# Shaping a minibinder against a B30.2/SPRY domain

The starting design is a 75-residue minibinder that rests two helices and their connecting loop against its target, a B30.2/SPRY domain-containing protein from Percomorphaceae.

Target sequence: MEDWTKVCQTVERVDDLPSEPRTRAGFLKYSQEITLDPNTAQRKLRLSEGNRKVTRMREDQLHPDHPDRFTDMFQVLSRESLTGRCYWEVEWRGRGVCVSVAYKSISRAGGRDAFGFNDKSWMLECFPNSYTFYHNNIESPVSGPQSSRIGVYVDHTAGILSFYSVSETMTLLHRVNTTFTEPLHAGINIYLIGNSAEFCKLR

Starting binder: MKSLLEEVKELIDDLKEDFADIFKKSNPNPYDIKWMEKYDILNKADELIQDAIEKGLPDSEEVEEAYNYILEVLQ

Predicted structure:
Amino acid sequence: MEDWTKVCQTVERVDDLPSEPRTRAGFLKYSQEITLDPNTAQRKLRLSEGNRKVTRMREDQLHPDHPDRFTDMFQVLSRESLTGRCYWEVEWRGRGVCVSVAYKSISRAGGRDAFGFNDKSWMLECFPNSYTFYHNNIESPVSGPQSSRIGVYVDHTAGILSFYSVSETMTLLHRVNTTFTEPLHAGINIYLIGNSAEFCKLR
Amino acid sequence: MKSLLEEVKELIDDLKEDFADIFKKSNPNPYDIKWMEKYDILNKADELIQDAIEKGLPDSEEVEEAYNYILEVLQ
């Protein structure tokens, strides 16, 4: 590699490639207990299991008025602000859910509140036979093994967001390299009645 | 045990209910619009199921085609 050495010199600053974990055990070192913030949950979303699980209900759940509540999109945000390196897993059930991260400053109504359809949020749409990634109105189809368990990794400082299909193995579904300019929160969107997502207890 | 016809009919009925909430919106966002665009596919499945019911063909190719349309809605 002067050829190798020239390649190294012409290959930009690869010496700072993100040091993302490579095994589930490695990710679990950054495990984050996630709870959903009931003040953000759209009125047809029901929280349970100590605010770790959200279910899309047919009926209004009569949540009190709150300025942080999504009033339109069937969405909810985590209470915890994601800092540093964080890893969590979502177990979903039904015919489709969306697993997301978003800035807390995202609108709660008014057309810029949909995860993945603005510059403040990133969304993995999960159906039984497909995954699709959304950011800033851009749709990116995703290939990977189907699983009801999705792993999410964030390195806020490095600007890394990764989604994994989790079963006996972890398979990368999609990775984002960007700059995060605001605090991040975990998020869930559930359009289909009776479908659910649960933030798993890790460790 | 449910037949394929019964299973597909239930899926269609459930999805119609889901769409009802979306179609109530006077100012749909872009994600709502993506779901709304799938309603035409759901209608195709519903027409096939209704035809299969009228003909008494619970295990026909029409029922299988309707199921494939439902899978398309869920993509």

From the binder's first helix, E17 and D21 reach the target's basic R58, K44 and R56. Binder K25, in the loop, pairs with target D72. The second helix lays Y31 and W35 on a largely hydrophobic surface that includes target F117, F127, Y191 and L192.

All structures and binding outcomes here are predicted by computation, and none is measured. Each round tests replacements on the working design, the best one so far.

## The connecting loop

What does K25->R do in the binder's loop? Predicted binding is reduced. Lysine forms a salt bridge with target D72, whereas arginine hydrogen-bonds to that residue's backbone. Positive charge alone is apparently not enough; its placement seems to matter too.

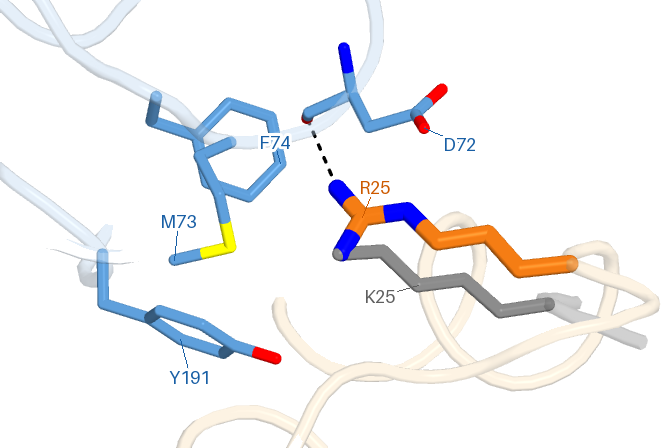
K25->R near target D72, M73, F74 and Y191, with the old side chain gray, the new one orange and target residues blue. Only one of the repeated predictions is pictured each time, with dashes for its possible hydrogen bonds; the discussion ignores those that don't recur across predictions.

How does a small hydrophobic replacement, K25->V, fare? It scores below the working design. Valine cannot pair with target D72 and finds no lasting partner, while binder D18 loses its hydrogen bond to target I193.

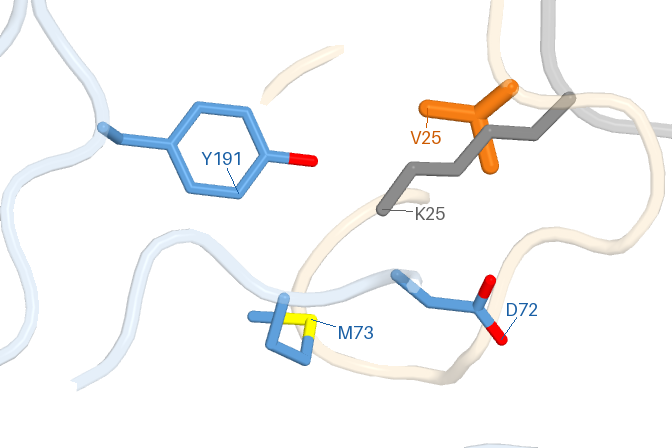
K25->V with target D72, M73 and Y191.

What if K25->D reverses the charge? The binder is less likely to bind, by the model. Aspartate makes no stable contact, and the acidic target D72 may repel it. All three replacements give up the salt bridge, a plausible common cause, and binder K25 stays.

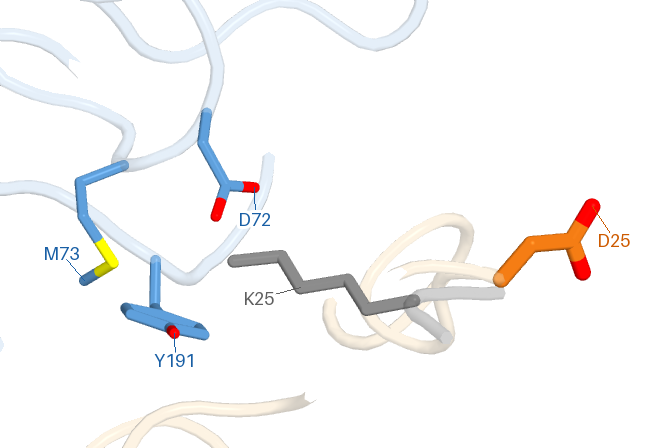
K25->D with target D72, M73 and Y191.

## The first helix

What follows from D18->S in the first helix? Predicted binding is improved, and S18 joins the working design. Serine keeps aspartate's hydrogen bond to the backbone of target I193 and its contact with target L192, which binder L15 now touches too. A small, neutral side chain may suit this hydrophobic spot better than a charged one.

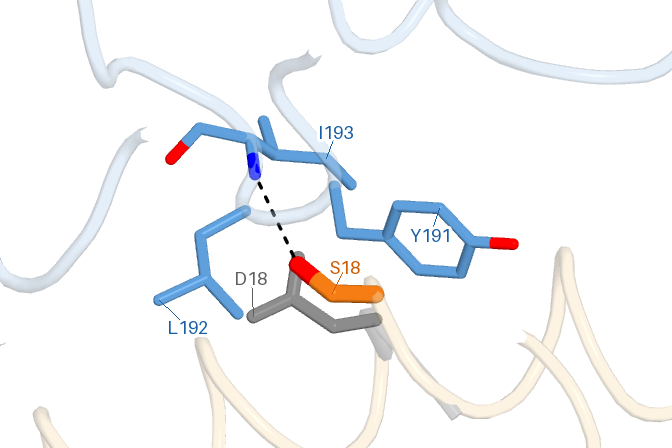
D18->S with target Y191, L192 and I193.

## The loop and the second helix

How does the loop take N27->K together with P28->G? The pair scores far below the working design. Neither original residue holds a target contact. The new lysine leans on target D72, while binder K25 loses its salt bridge there. Glycine may also loosen the loop, but this round cannot separate the two effects.

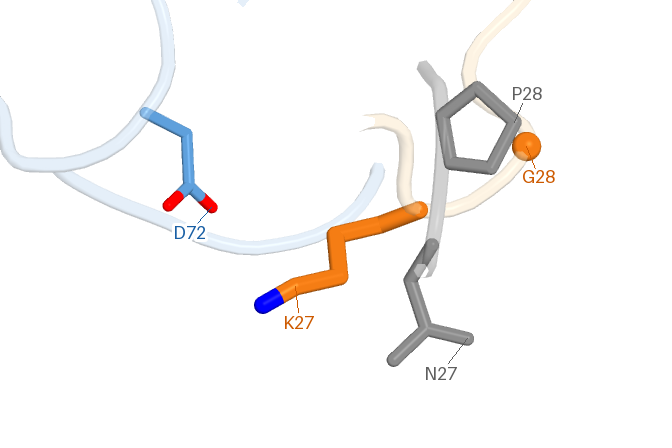
N27->K and P28->G with target D72.

What happens with Y31->K in the second helix? Predicted binding is greatly reduced. Tyrosine nestles among target M73, C98, F117, M123 and Y191 and hydrogen-bonds to target E125. Lysine bonds to target N189 instead and loses touch with target C98, M123 and E125. A flexible chain probably fills this pocket less well than a hydroxyl-tipped ring.

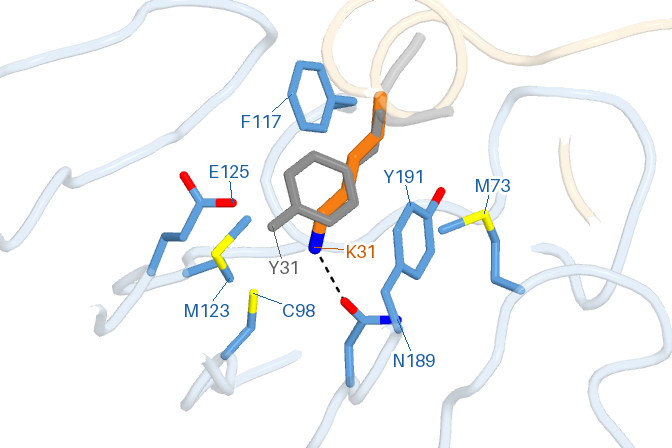
Y31->K among target M73, C98, F117, M123, E125, N189 and Y191.

## The first helix and the tail

Where does L15->E in the first helix, with L74->F in the tail, leave the design? It is less likely to bind, by the model. Binder position 15 trades hydrophobic contact with target L192 for a salt bridge to target R95. Phenylalanine keeps leucine's partners, target R95 and F127, and adds L192. These apparent gains do not explain the decline, and neither replacement is tested alone.

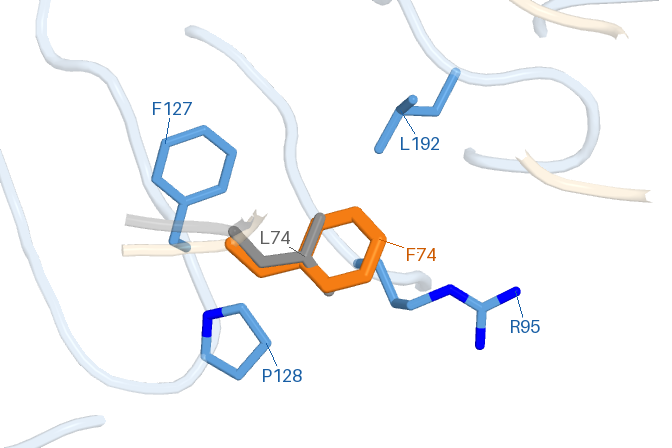
L74->F with target R95, F127, P128 and L192.

What about two aromatic rings on the first helix, L11->F and L15->F? The variant scores far below the working design. The leucines touch target R95 and L192 respectively, but neither phenylalanine settles on the target, and the binder adopts a different pose. Together the rings may be too bulky for the earlier fit.

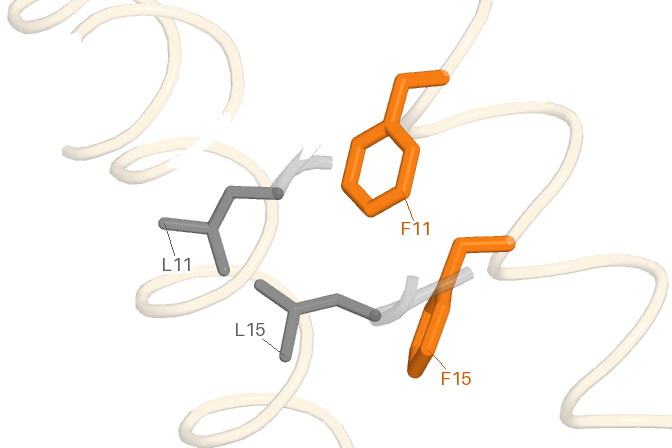
L11->F and L15->F, with the old binder laid onto the new pose.

## Around the turn between the helices

What does P28->G do by itself? Predicted binding is sharply reduced, and the model cannot place the binder with confidence. This loop proline has no regular target partner, so its role is probably indirect: its rigid ring may hold a shape that flexible glycine does not.

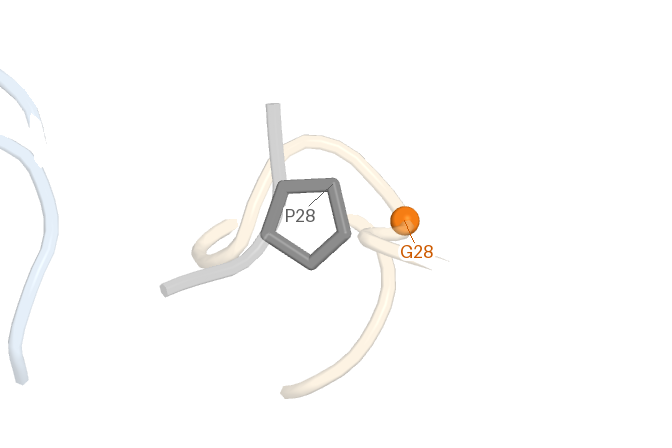
P28->G, with the variant laid onto the earlier design's pose.

And P30->E, at the start of the second helix? Predicted binding is essentially unchanged. Glutamate touches target F117, as proline does, and adds a hydrogen bond to target N137. Losses nearby, such as binder Y31's contact with target C98, may offset that gain. The working design keeps proline.

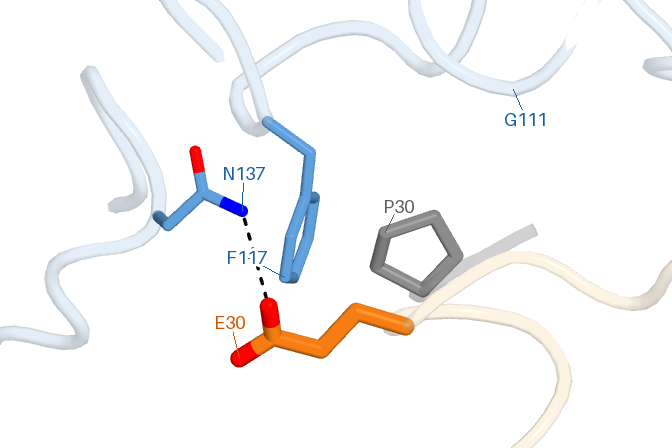
P30->E with target G111, F117 and N137.

How do E17->Q in the first helix and N29->I in the loop fare together? They score below the working design. Glutamine still lies against target R58 and I193 but loses the salt bridge to R58. Isoleucine keeps asparagine's contact with target M73 and adds target A114. The lost charge pair may matter, though binder D14 takes over pairing with R58, so the cause is uncertain.

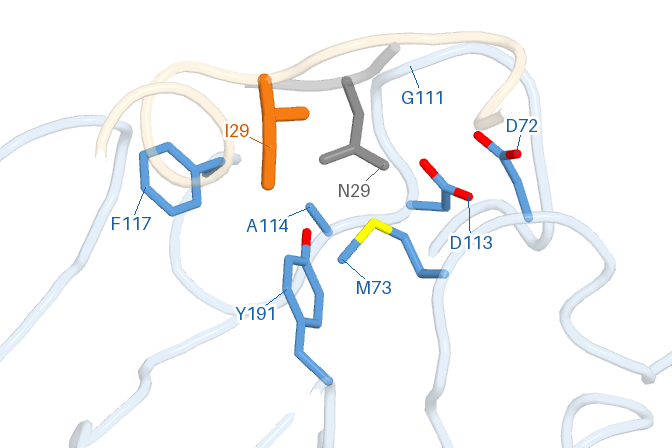
N29->I with nearby target residues, including M73, G111 and A114.

## The helix faces and the tail

What comes of I22->L in the first helix with Q75->S at the chain's end? The binder is more likely to bind, by the model, and both replacements are carried forward. Leucine only grazes target Y191, where isoleucine rests against it, and binder S18 and F19 now meet that ring. Position 75 just brushes target F127 and S130, before and after. Repacking around Y191 may help, but neither replacement can be credited alone.

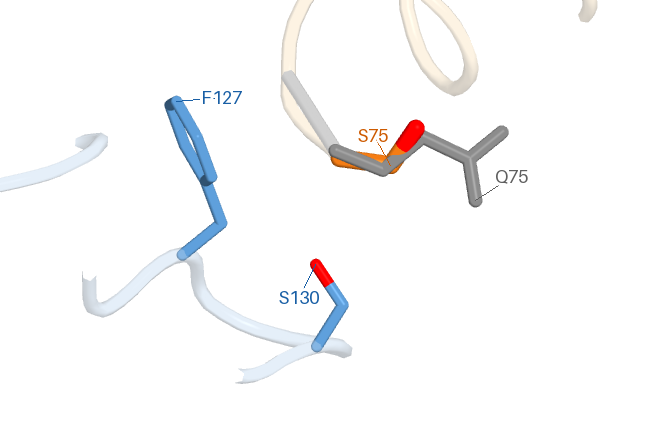
Q75->S with target F127 and S130.

How does the second helix respond to W35->F? Predicted binding is reduced. Tryptophan spans target F127, Y191 and L192, while phenylalanine reaches only Y191. The larger ring system seems better able to cover this broad patch.

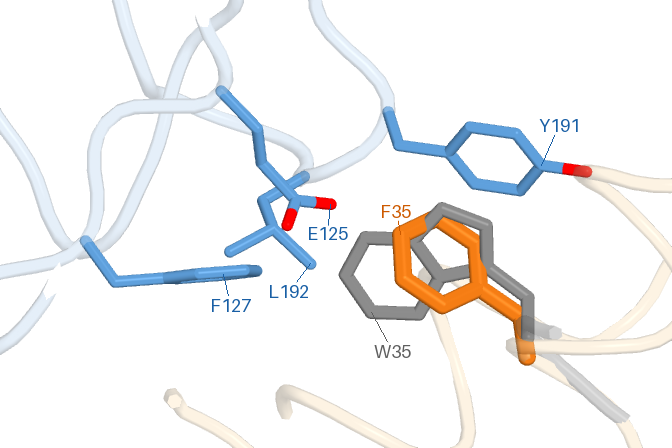
W35->F with target E125, F127, Y191 and L192.

What does P30->E do in the updated working design? It scores about level and is not kept. Glutamate again preserves the contact with target F117 and hydrogen-bonds to target N137, while binder Y31 loses some packing against target E125. An extra hydrogen bond need not bring a net benefit.

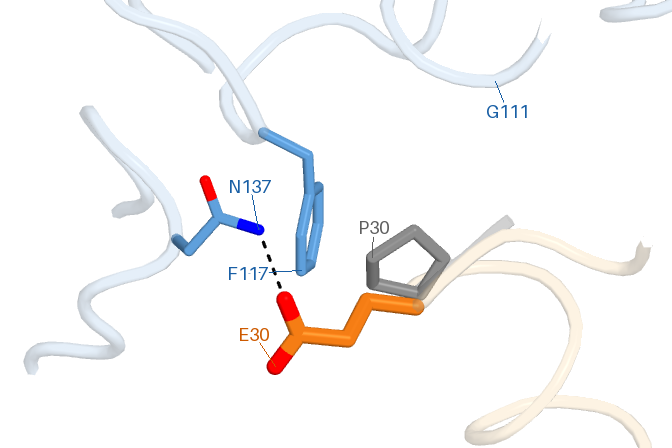
P30->E beside target G111, F117 and N137.

## The loop and its flanking helices

What if L11->I in the first helix accompanies N27->K in the loop? The binder is far less likely to bind, by the model. Isoleucine retains leucine's contact with target R95, and position 27 remains without a partner. Yet the pose shifts, and the salt bridge from binder K25 to target D72 breaks. Both rounds containing N27->K lose that bridge, which casts suspicion on the added lysine without proving its role.

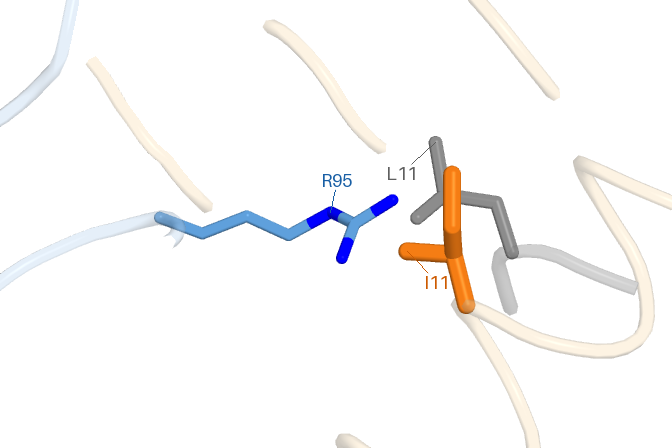
L11->I with target R95.

How do K25->V and P28->G combine in the loop? Predicted binding is reduced. Valine touches target D72 and F74 in place of the salt bridge, glycine stays clear of the target, and binder P30 loses contact with target F117. The contacts do not explain why the drop is milder than for P28->G alone earlier.

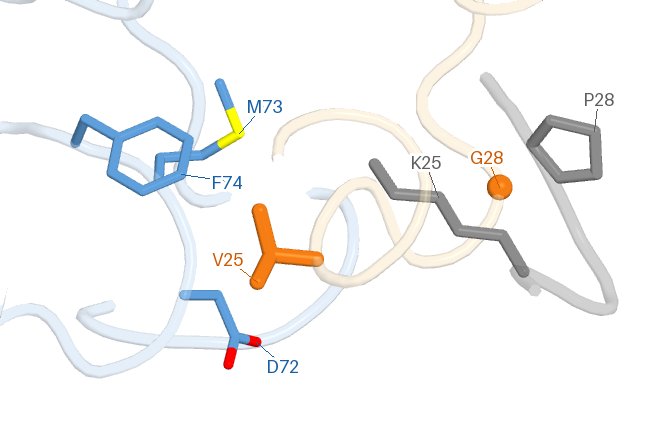
K25->V and P28->G with target D72, M73 and F74, the old binder laid onto the new pose.

What about pairing K25->V with W35->F? This variant scores far below the working design. Valine touches target D72 without lysine's charge pairing, and phenylalanine keeps only target Y191 of tryptophan's partners. Each replacement reduces predicted binding alone, and their costs appear to accumulate.

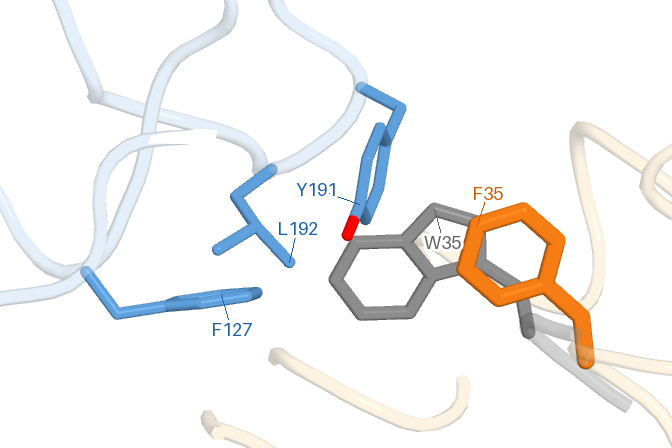
W35->F with target F127, Y191 and L192.

How does P28->G alone fare now that the binder carries L22 and S75? Predicted binding is again greatly reduced, and no reliable placement emerges. Proline has no steady contact to lose, so loop shape remains the likely explanation.

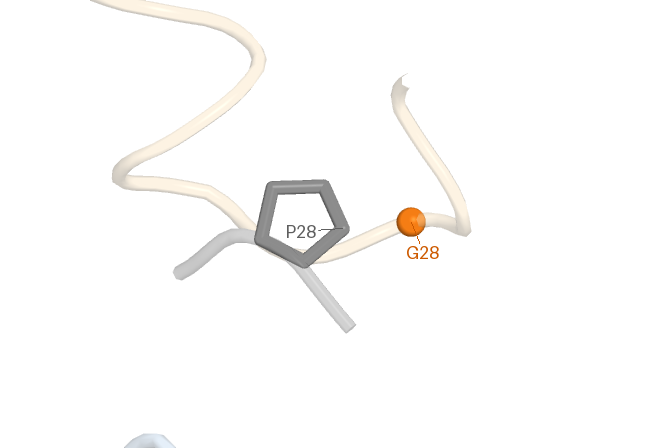
P28->G, with the variant overlaid on the earlier design's pose.

## The whole interface

The best design carries D18->S, I22->L and Q75->S. It scores above the starting design, and its interface is predicted with confidence.

Final binder: MKSLLEEVKELIDDLKESFADLFKKSNPNPYDIKWMEKYDILNKADELIQDAIEKGLPDSEEVEEAYNYILEVLS

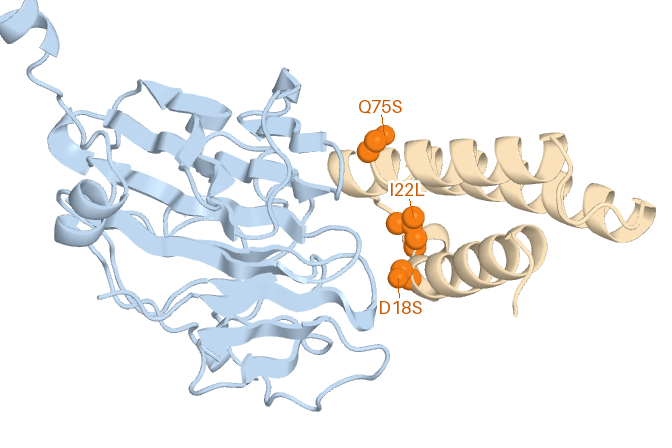
The final complex, with the target pale blue, the binder pale orange and side chains that differ from the start as orange spheres.

The predictions favor a binder with large aromatic side chains on its second helix: tyrosine at 31, hydrogen-bonded to target E125, and tryptophan at 35, lying across target F127, Y191 and L192. On the first helix they favor a small, neutral serine at 18 that bonds to the backbone of target I193. Leucines at binder positions 11, 15, 22 and 74 and glutamate at 17 also fit, though that evidence comes only from paired replacements.

In the binder's loop, the predictions favor lysine at 25 to pair with target D72 and proline at 28, probably for shape. Position 30 accepts either proline or glutamate. They argue against glycine at 28, lysine at 31, a smaller ring at 35, bulky rings at both 11 and 15, and changes that break the loop's salt bridge to target D72.